Interviewer: The target is bacterial ribonuclease H: MFLDLGIEQIPETYQPPEGELKKVIASTDGGCDPNPGPGGWGVVLRNGQHCKTLYGSELETTNNRMELQAVLEALRALKEPCEILIRSDSKYVIDSLSDWMWKWASKGWRISKNRVPENLDLLKEYAKEVQRHRVSFEWVKGHAGDPDNELADSLAAKGVSEAGSSGR

The starting minibinder is: MRPSPLLRDPDEVYATYEEIAPDHTVLRTHELPPVPRGSDFEALEAEARRRVAALRAGGRRVRALFERWVDDDELPPR

Predicted complex (target, then binder):
């Protein structure tokens, strides 16, 4: 017996919802310095004239985990199904979330009989969160003058700094 | 007044932090009382940072999250 009746099967496929959805653009970034070590992530969400920022910090993590965390938290911030464009400077994020995770999911969340994907916990959380949204990705060149990417980078850096000042 | 249905409702700002295990399991979740948009977010953030810093200084693994609405004068020009 599963722990609760809502012990959810982790979705193993993704079919984007159809129809009219509210549109959101999320600029995401994550960082960790040193890597592994103290990390942070940042998100700038835009919907029409509305804008929200999110950021977080984590003492012991990796660059890739923080990049994934940013996207996951962008989705968690949405109150209803949306059409959301995730703008990221991380090829790892885009490749993992748009393609690779679903291949691993189709094999029982395994790379092979003896190996599971890195960051599997975050991939499974994303698999649950993404189902009600129509998600697409756009790669952006980091540090190239895009205001929202630069703000997301600043927020991630703020998280890194806050995690790194643990002794003060 | 109806805030954006795409974002948290009501139109509030949040500071949350989680104590986590080395395997990233959440051990305990903390949230400060949220404040309305336009409130002194800096005070909420400063209080949350202080609590997070104290837990980290005591050796706890803590993941923190801060969320707020942004006024137009805080955004870079578009």
């Amino acid at each position: 017996m599963f722990l609760d009746l809502g012990i959810e099967q982790i979705p193993e496929t993704y079919q984007p919802p159809e129809g009219e959805l509210k549109k959101v653009i999320a600029s995401t970034d994550g960082g960790c310095d040193p890597n592994p070590g103290p990390g942070g992530w940042g998100v700038v969400l835009r919907n029409g004239q509305h804008c929200k920022t999110l950021y977080g910090s984590e003492l012991e993590t990796t660059n890739n985990r923080m990049e994934l965390q940013a996207v996951l938290e962008a989705l968690r911030a949405l109150k209803e199904p949306c059409e959301i464009l995730i703008r990221s400077d991380s090829k790892y994020v885009i490749d993992s979330l748009s393609d690779w995770m679903w291949k691993w999911a189709s094999k029982g969340w395994r790379i092979s009989k003896n190996r599971v994907p890195e960051n599997l916990d975050l991939l499974k959380e994303y698999a649950k969160e993404v189902q009600r949204h129509r998600v697409s990705f756009e790669w952006v060149k980091g540090h190239a003058g895009d205001p929202d990417n630069e703000l997301a980078d600043s927020l991630a850096a703020k998280g890194v700094s806050e995690a790194g000042s643990s002794g003060r | 007044m109806r805030p954006s249905p795409l974002l948290r409702d009501p139109d509030e700002v949040y500071a949350t932090y989680e104590e986590i295990a080395p395997d990233h399991t959440v051990l305990r979740t903390h949230e400060l009382p949220p404040v309305p948009r336009g409130s002194d977010f800096e005070a909420l953030e400063a209080e949350a940072r202080r609590r997070v810093a104290a837990l980290r200084a005591g050796g706890r693994r803590v993941r923190a999250l801060f969320e707020r609405w942004v006024d137009d004068d805080e955004l870079p020009p578009r």

Where do they meet?

Designer: The binder's third strand pairs, backbone to backbone, with the target strand running from Cys51 to Ser57. Its helix faces target Tyr55, Lys158 and Glu162, and its N-terminal loop lies by target Val24 and Asn47. Every structure and outcome here is computed, with nothing measured in a lab.

Interviewer: What does the first trial, R56M/E67I/L75F, do?

Designer: Binder Arg56 hydrogen-bonds to target Ser57, Glu67 salt-bridges target Lys52, and Leu75 grazes target Cys51. Predicted affinity falls sharply. No reliable pose emerges; losing those polar links may matter, but the changes cannot be separated.

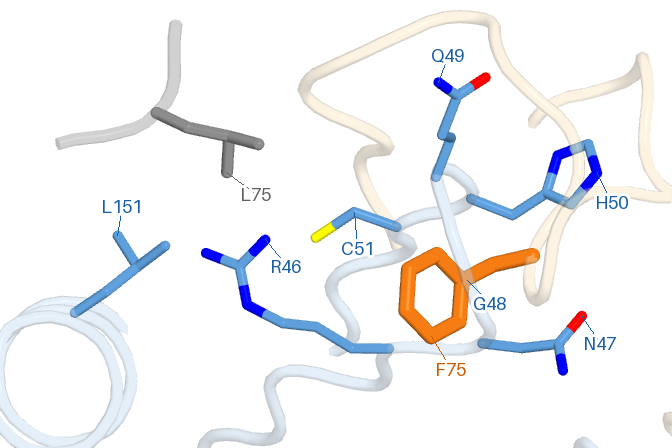
L75F laid onto the earlier pose, old side chain gray and new orange, with target Arg46, Cys51 and Leu151 in blue. The close-ups each come from a single predicted structure, whose polar contacts are dashed; the text goes by what most predictions agree on, which may be fewer bonds.

Interviewer: And A57E?

Designer: Ala57, on the binder's helix, has no lasting target contact. Computed binding holds about level. Glutamate finds no partner either, so the start remains the running best.

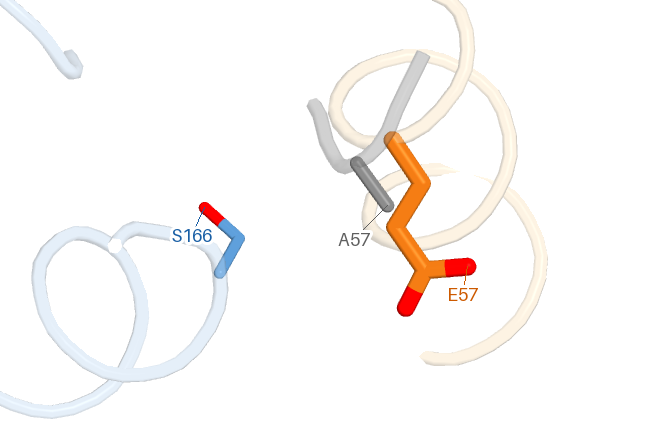
A57E with target Ser166.

Interviewer: What about L6K/R63K/L65D?

Designer: Binder Leu6 rests against target Val24, Arg63 salt-bridges target Glu58, and Leu65 lies on target Trp41 and Glu73. The variant ranks lower. The pose shifts and those contacts largely disappear, plausibly because charges suit neither leucine site.

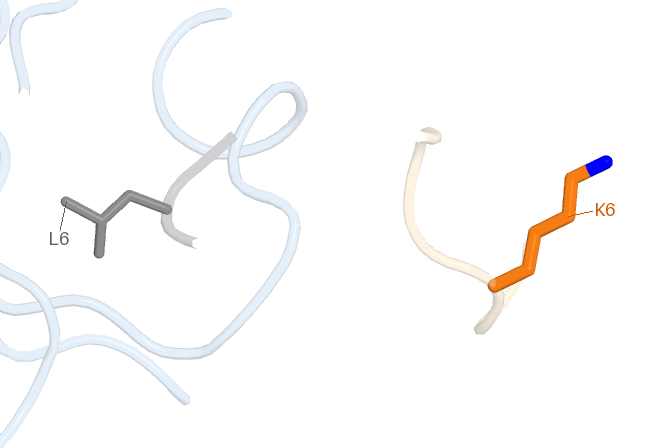
L6K, with the old binder laid onto the new pose.

Interviewer: And H24Y?

Designer: His24, in a binder loop, hydrogen-bonds to target Arg65 and leans against it. Computed binding goes down steeply. Tyrosine may fit poorly, but without a dependable pose that is a guess.

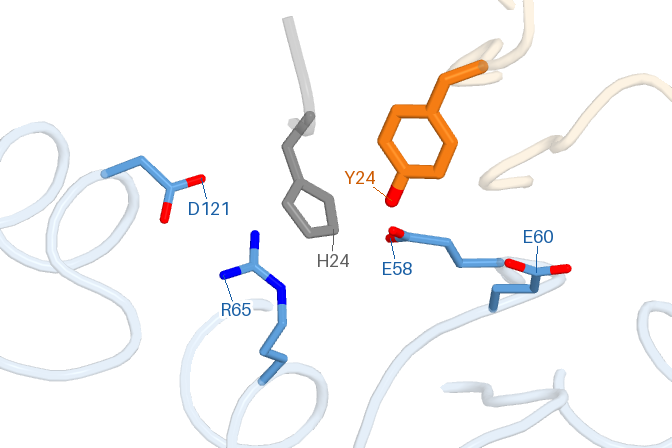
H24Y laid onto the earlier pose, with target Glu58, Glu60, Arg65 and Asp121.

Interviewer: How does R49H fare?

Designer: Arg49, on the binder's helix, hydrogen-bonds to target Tyr55 and salt-bridges target Glu162, but sits near target Lys158. Predicted affinity rises, making this the running best. Histidine touches and hydrogen-bonds to Glu162, probably sparing the binder repulsion from Lys158.

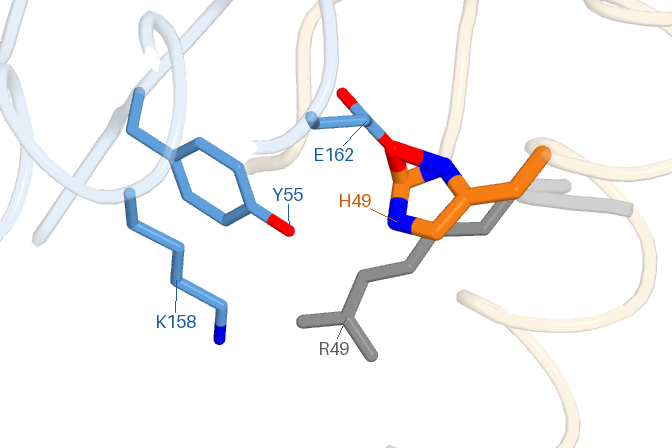
R49H with target Tyr55, Lys158 and Glu162.

Interviewer: What about T16R/A64L?

Designer: Thr16, on the binder's first strand, has no regular partner, while Ala64 pairs its backbone with target Ser57. This ranks higher, and both changes carry forward. Arg16 salt-bridges target Glu73, though near target Arg76, and Leu64 keeps the pairing. The bridge may contribute, but neither change is tested alone.

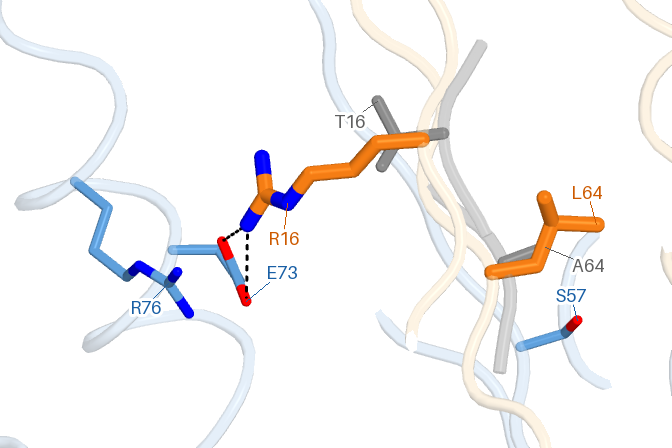
T16R/A64L with target Ser57, Glu73 and Arg76.

Interviewer: And P3A/L6F/F66M?

Designer: Binder Pro3 makes a backbone hydrogen bond to target Lys22, Leu6 nestles among target Val24, Leu45 and Asn47, and Phe66 pairs with and covers target Tyr55. Computed binding goes up, giving a new running best. Ala3 and Met66 preserve their contacts, while Phe6 also reaches target Arg46 and Leu78. Its ring may fill that patch more fully, though the credit belongs to the set.

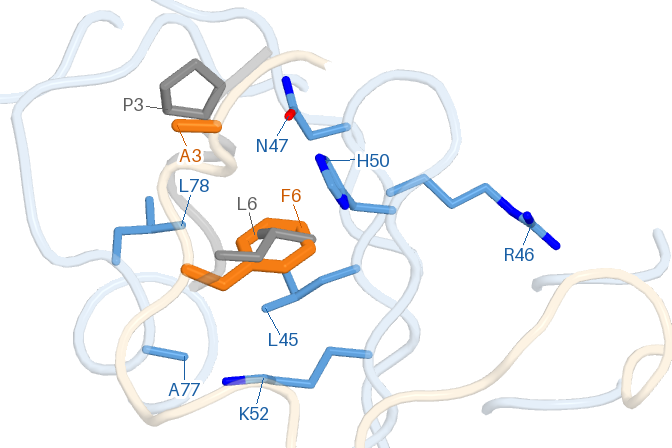
P3A/L6F with target Leu45, Arg46, Asn47 and Leu78.

Interviewer: What does P5V do?

Designer: Binder Pro5 touches target Lys22, Asn47, Glu80 and Cys82. Predicted affinity is essentially unchanged, so proline stays. Valine meets the same residues, suggesting that another compact side chain can serve.

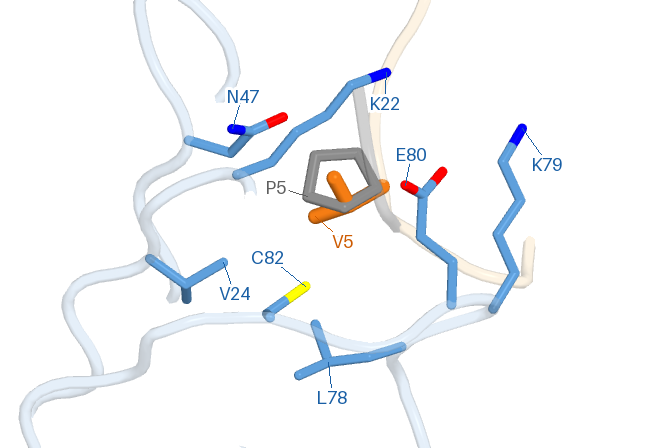
P5V with target Lys22, Asn47, Glu80 and Cys82.

Interviewer: And L64R?

Designer: Besides pairing with target Ser57, binder Leu64 now rests against target Glu162. The change is expected to hurt. Arginine salt-bridges Glu162 and hydrogen-bonds to target Tyr55, but binder Glu45 and His49 lose contacts with that tyrosine. It may be displacing useful neighbors.

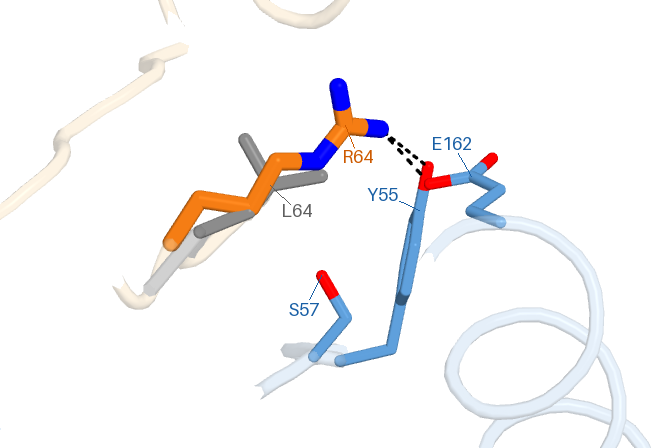
L64R with target Tyr55, Ser57 and Glu162.

Interviewer: How about R2E/P5I/V62W?

Designer: Binder Arg2 makes a backbone hydrogen bond to target His50, Pro5 sits by target Lys22, and Val62 skims target Ser57 to Leu59. Predicted affinity falls. Trp62 settles against that stretch and Ile5 adds target Val24, but Glu2 lets go and binder Phe6 loses Val24. Disturbing the loop may outweigh the added packing.

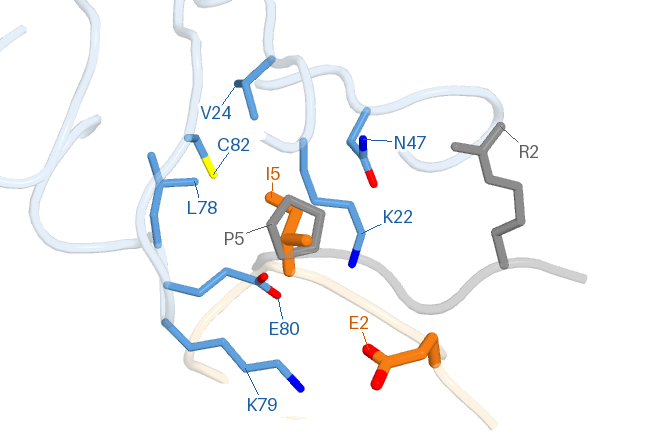
R2E/P5I with target Lys22, Val24 and Asn47.

Interviewer: And P5Y/F6A/R56Q?

Designer: Binder Pro5 and Phe6 hold the loop around target Asn47, while Arg56 bonds to target Ser57, Ser166 and Glu162. The variant ranks about the same and is not kept. Gln56 makes little contact, but the loop slides: Tyr5 meets target His50, Ala6 takes roughly proline's place, and binder Leu7 moves onto target Val24 and Leu45. That may compensate for the missing phenylalanine.

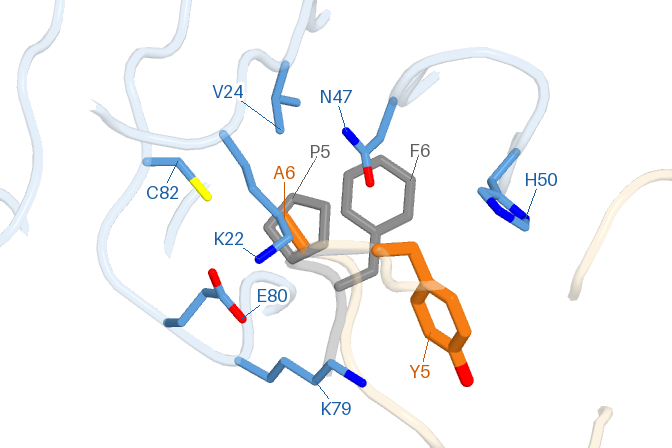
P5Y/F6A with target Lys22, Val24, Asn47 and His50, the old binder laid onto the new pose.

Interviewer: What about P5I/R8S/H49A?

Designer: Binder Pro5 lies against target Cys82, Arg8 brushes target Lys52, and His49 engages target Tyr55 and Glu162. Computed binding goes down. Ser8 hydrogen-bonds to Lys52 and Ile5 trades Cys82 for target Val24, but Ala49 loses Tyr55 and the binder's N-terminus sheds contacts. Either loss could be responsible.

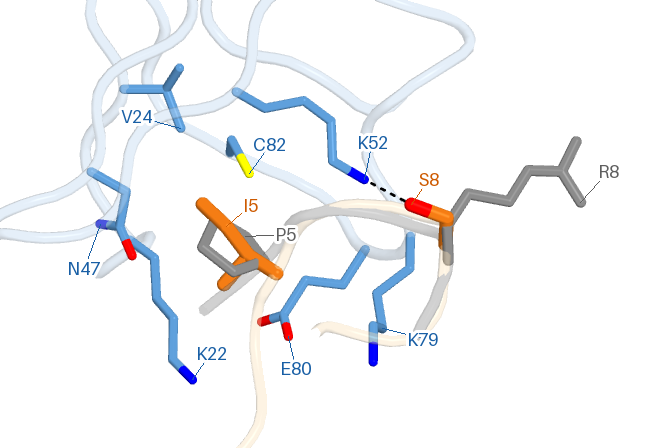
P5I/R8S with target Val24, Lys52 and Cys82.

Interviewer: And R8Y/V52R/R78G?

Designer: Binder Arg8 just reaches target Lys52, Val52 on the helix grazes target Glu162, and Arg78 lies against target Arg46. Together they are expected to hurt. Tyr8 and Gly78 touch little. Arg52 hydrogen-bonds to target Ser57, while binder Arg56 loses that bond and His49 loses target Tyr55, which suggests competition for a crowded surface.

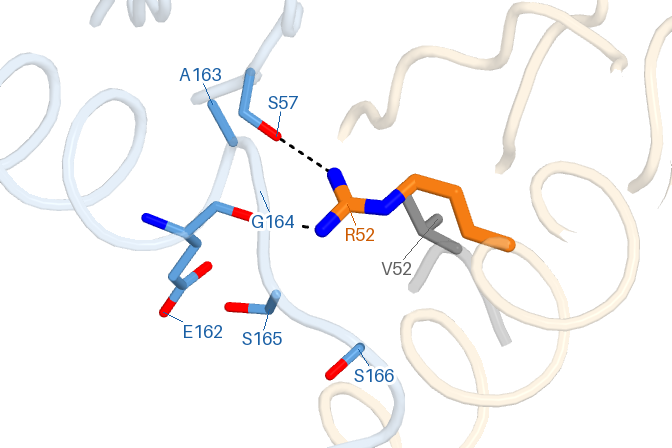
V52R with target Ser57, Glu162 and Ser166.

Interviewer: What does R56A/L65P do?

Designer: Binder Arg56 links target Ser57, Glu162 and Ser166, and Leu65 covers target Trp41 and Glu73. This ranks far lower. Alanine gives up those links, and proline retains only Trp41. Proline may also strain the paired strand; since an earlier variant tolerates losing Arg56, it is a reasonable but unproven suspect.

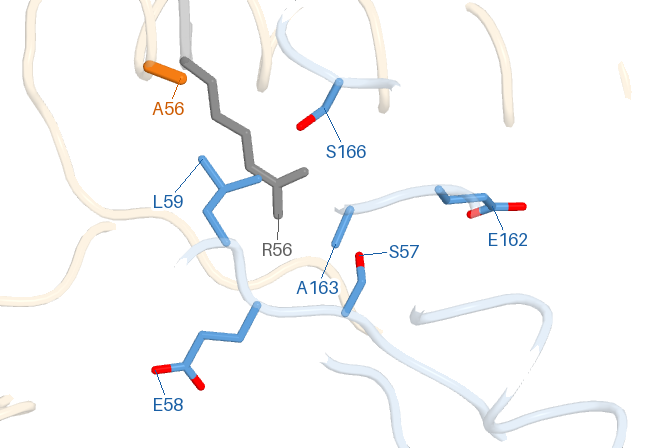
R56A with target Ser57, Leu59, Glu162 and Ser166.

Interviewer: And E45F/M66W?

Designer: Binder Glu45 hydrogen-bonds to target Tyr55 and salt-bridges target Lys158, while Met66 lies against Tyr55. Predicted affinity falls. Trp66 keeps the strand contacts, but Phe45 merely rests on target Glu162. The lost polar bonds may explain it, as may the added bulk.

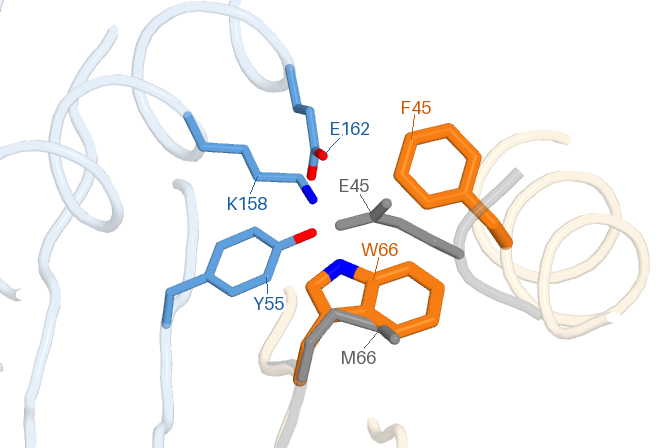
E45F/M66W with target Tyr55, Lys158 and Glu162.

Interviewer: Which design is best overall?

Designer: The one carrying P3A/L6F/T16R/R49H/A64L/F66M, which ranks far higher than the start: MRASPFLRDPDEVYARYEEIAPDHTVLRTHELPPVPRGSDFEALEAEAHRRVAALRAGGRRVRLLMERWVDDDELPPR

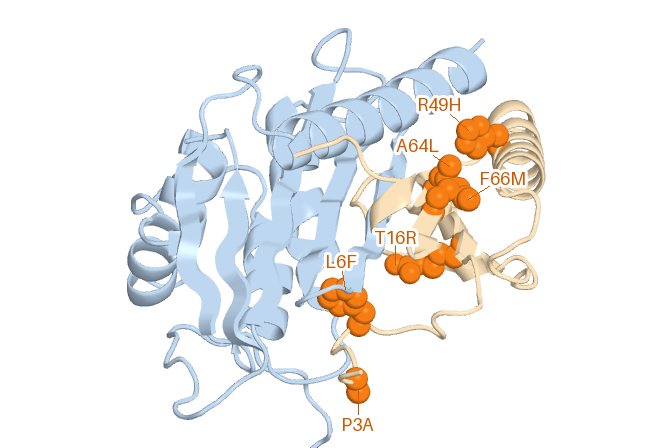
The final complex, target pale blue and binder pale orange, with side chains that differ from the start as orange spheres.

Interviewer: So what does this target want from a binder?

Designer: The predictions favor an intact strand pairing through binder positions 64, 66, 68 and 70, with leucine at 65 over target Trp41 and glutamate at 67 facing target Lys52. They favor a compact residue at binder position 5 and a sizable hydrophobic one, such as Phe6, against target Val24 and Leu45.

Around that core, the preferred design places binder Glu45 by target Lys158, His49 by target Tyr55, Arg56 by target Ser57, Arg16 by target Glu73 and His24 by target Arg65. Of these, only the histidines are supported by single changes.

The predictions argue against charge at the hydrophobic sites, proline in the paired strand, tyrosine at binder position 24, and extra arginines crowding target Tyr55, Ser57 and Glu162. A new contact seems worth little when it displaces those already there.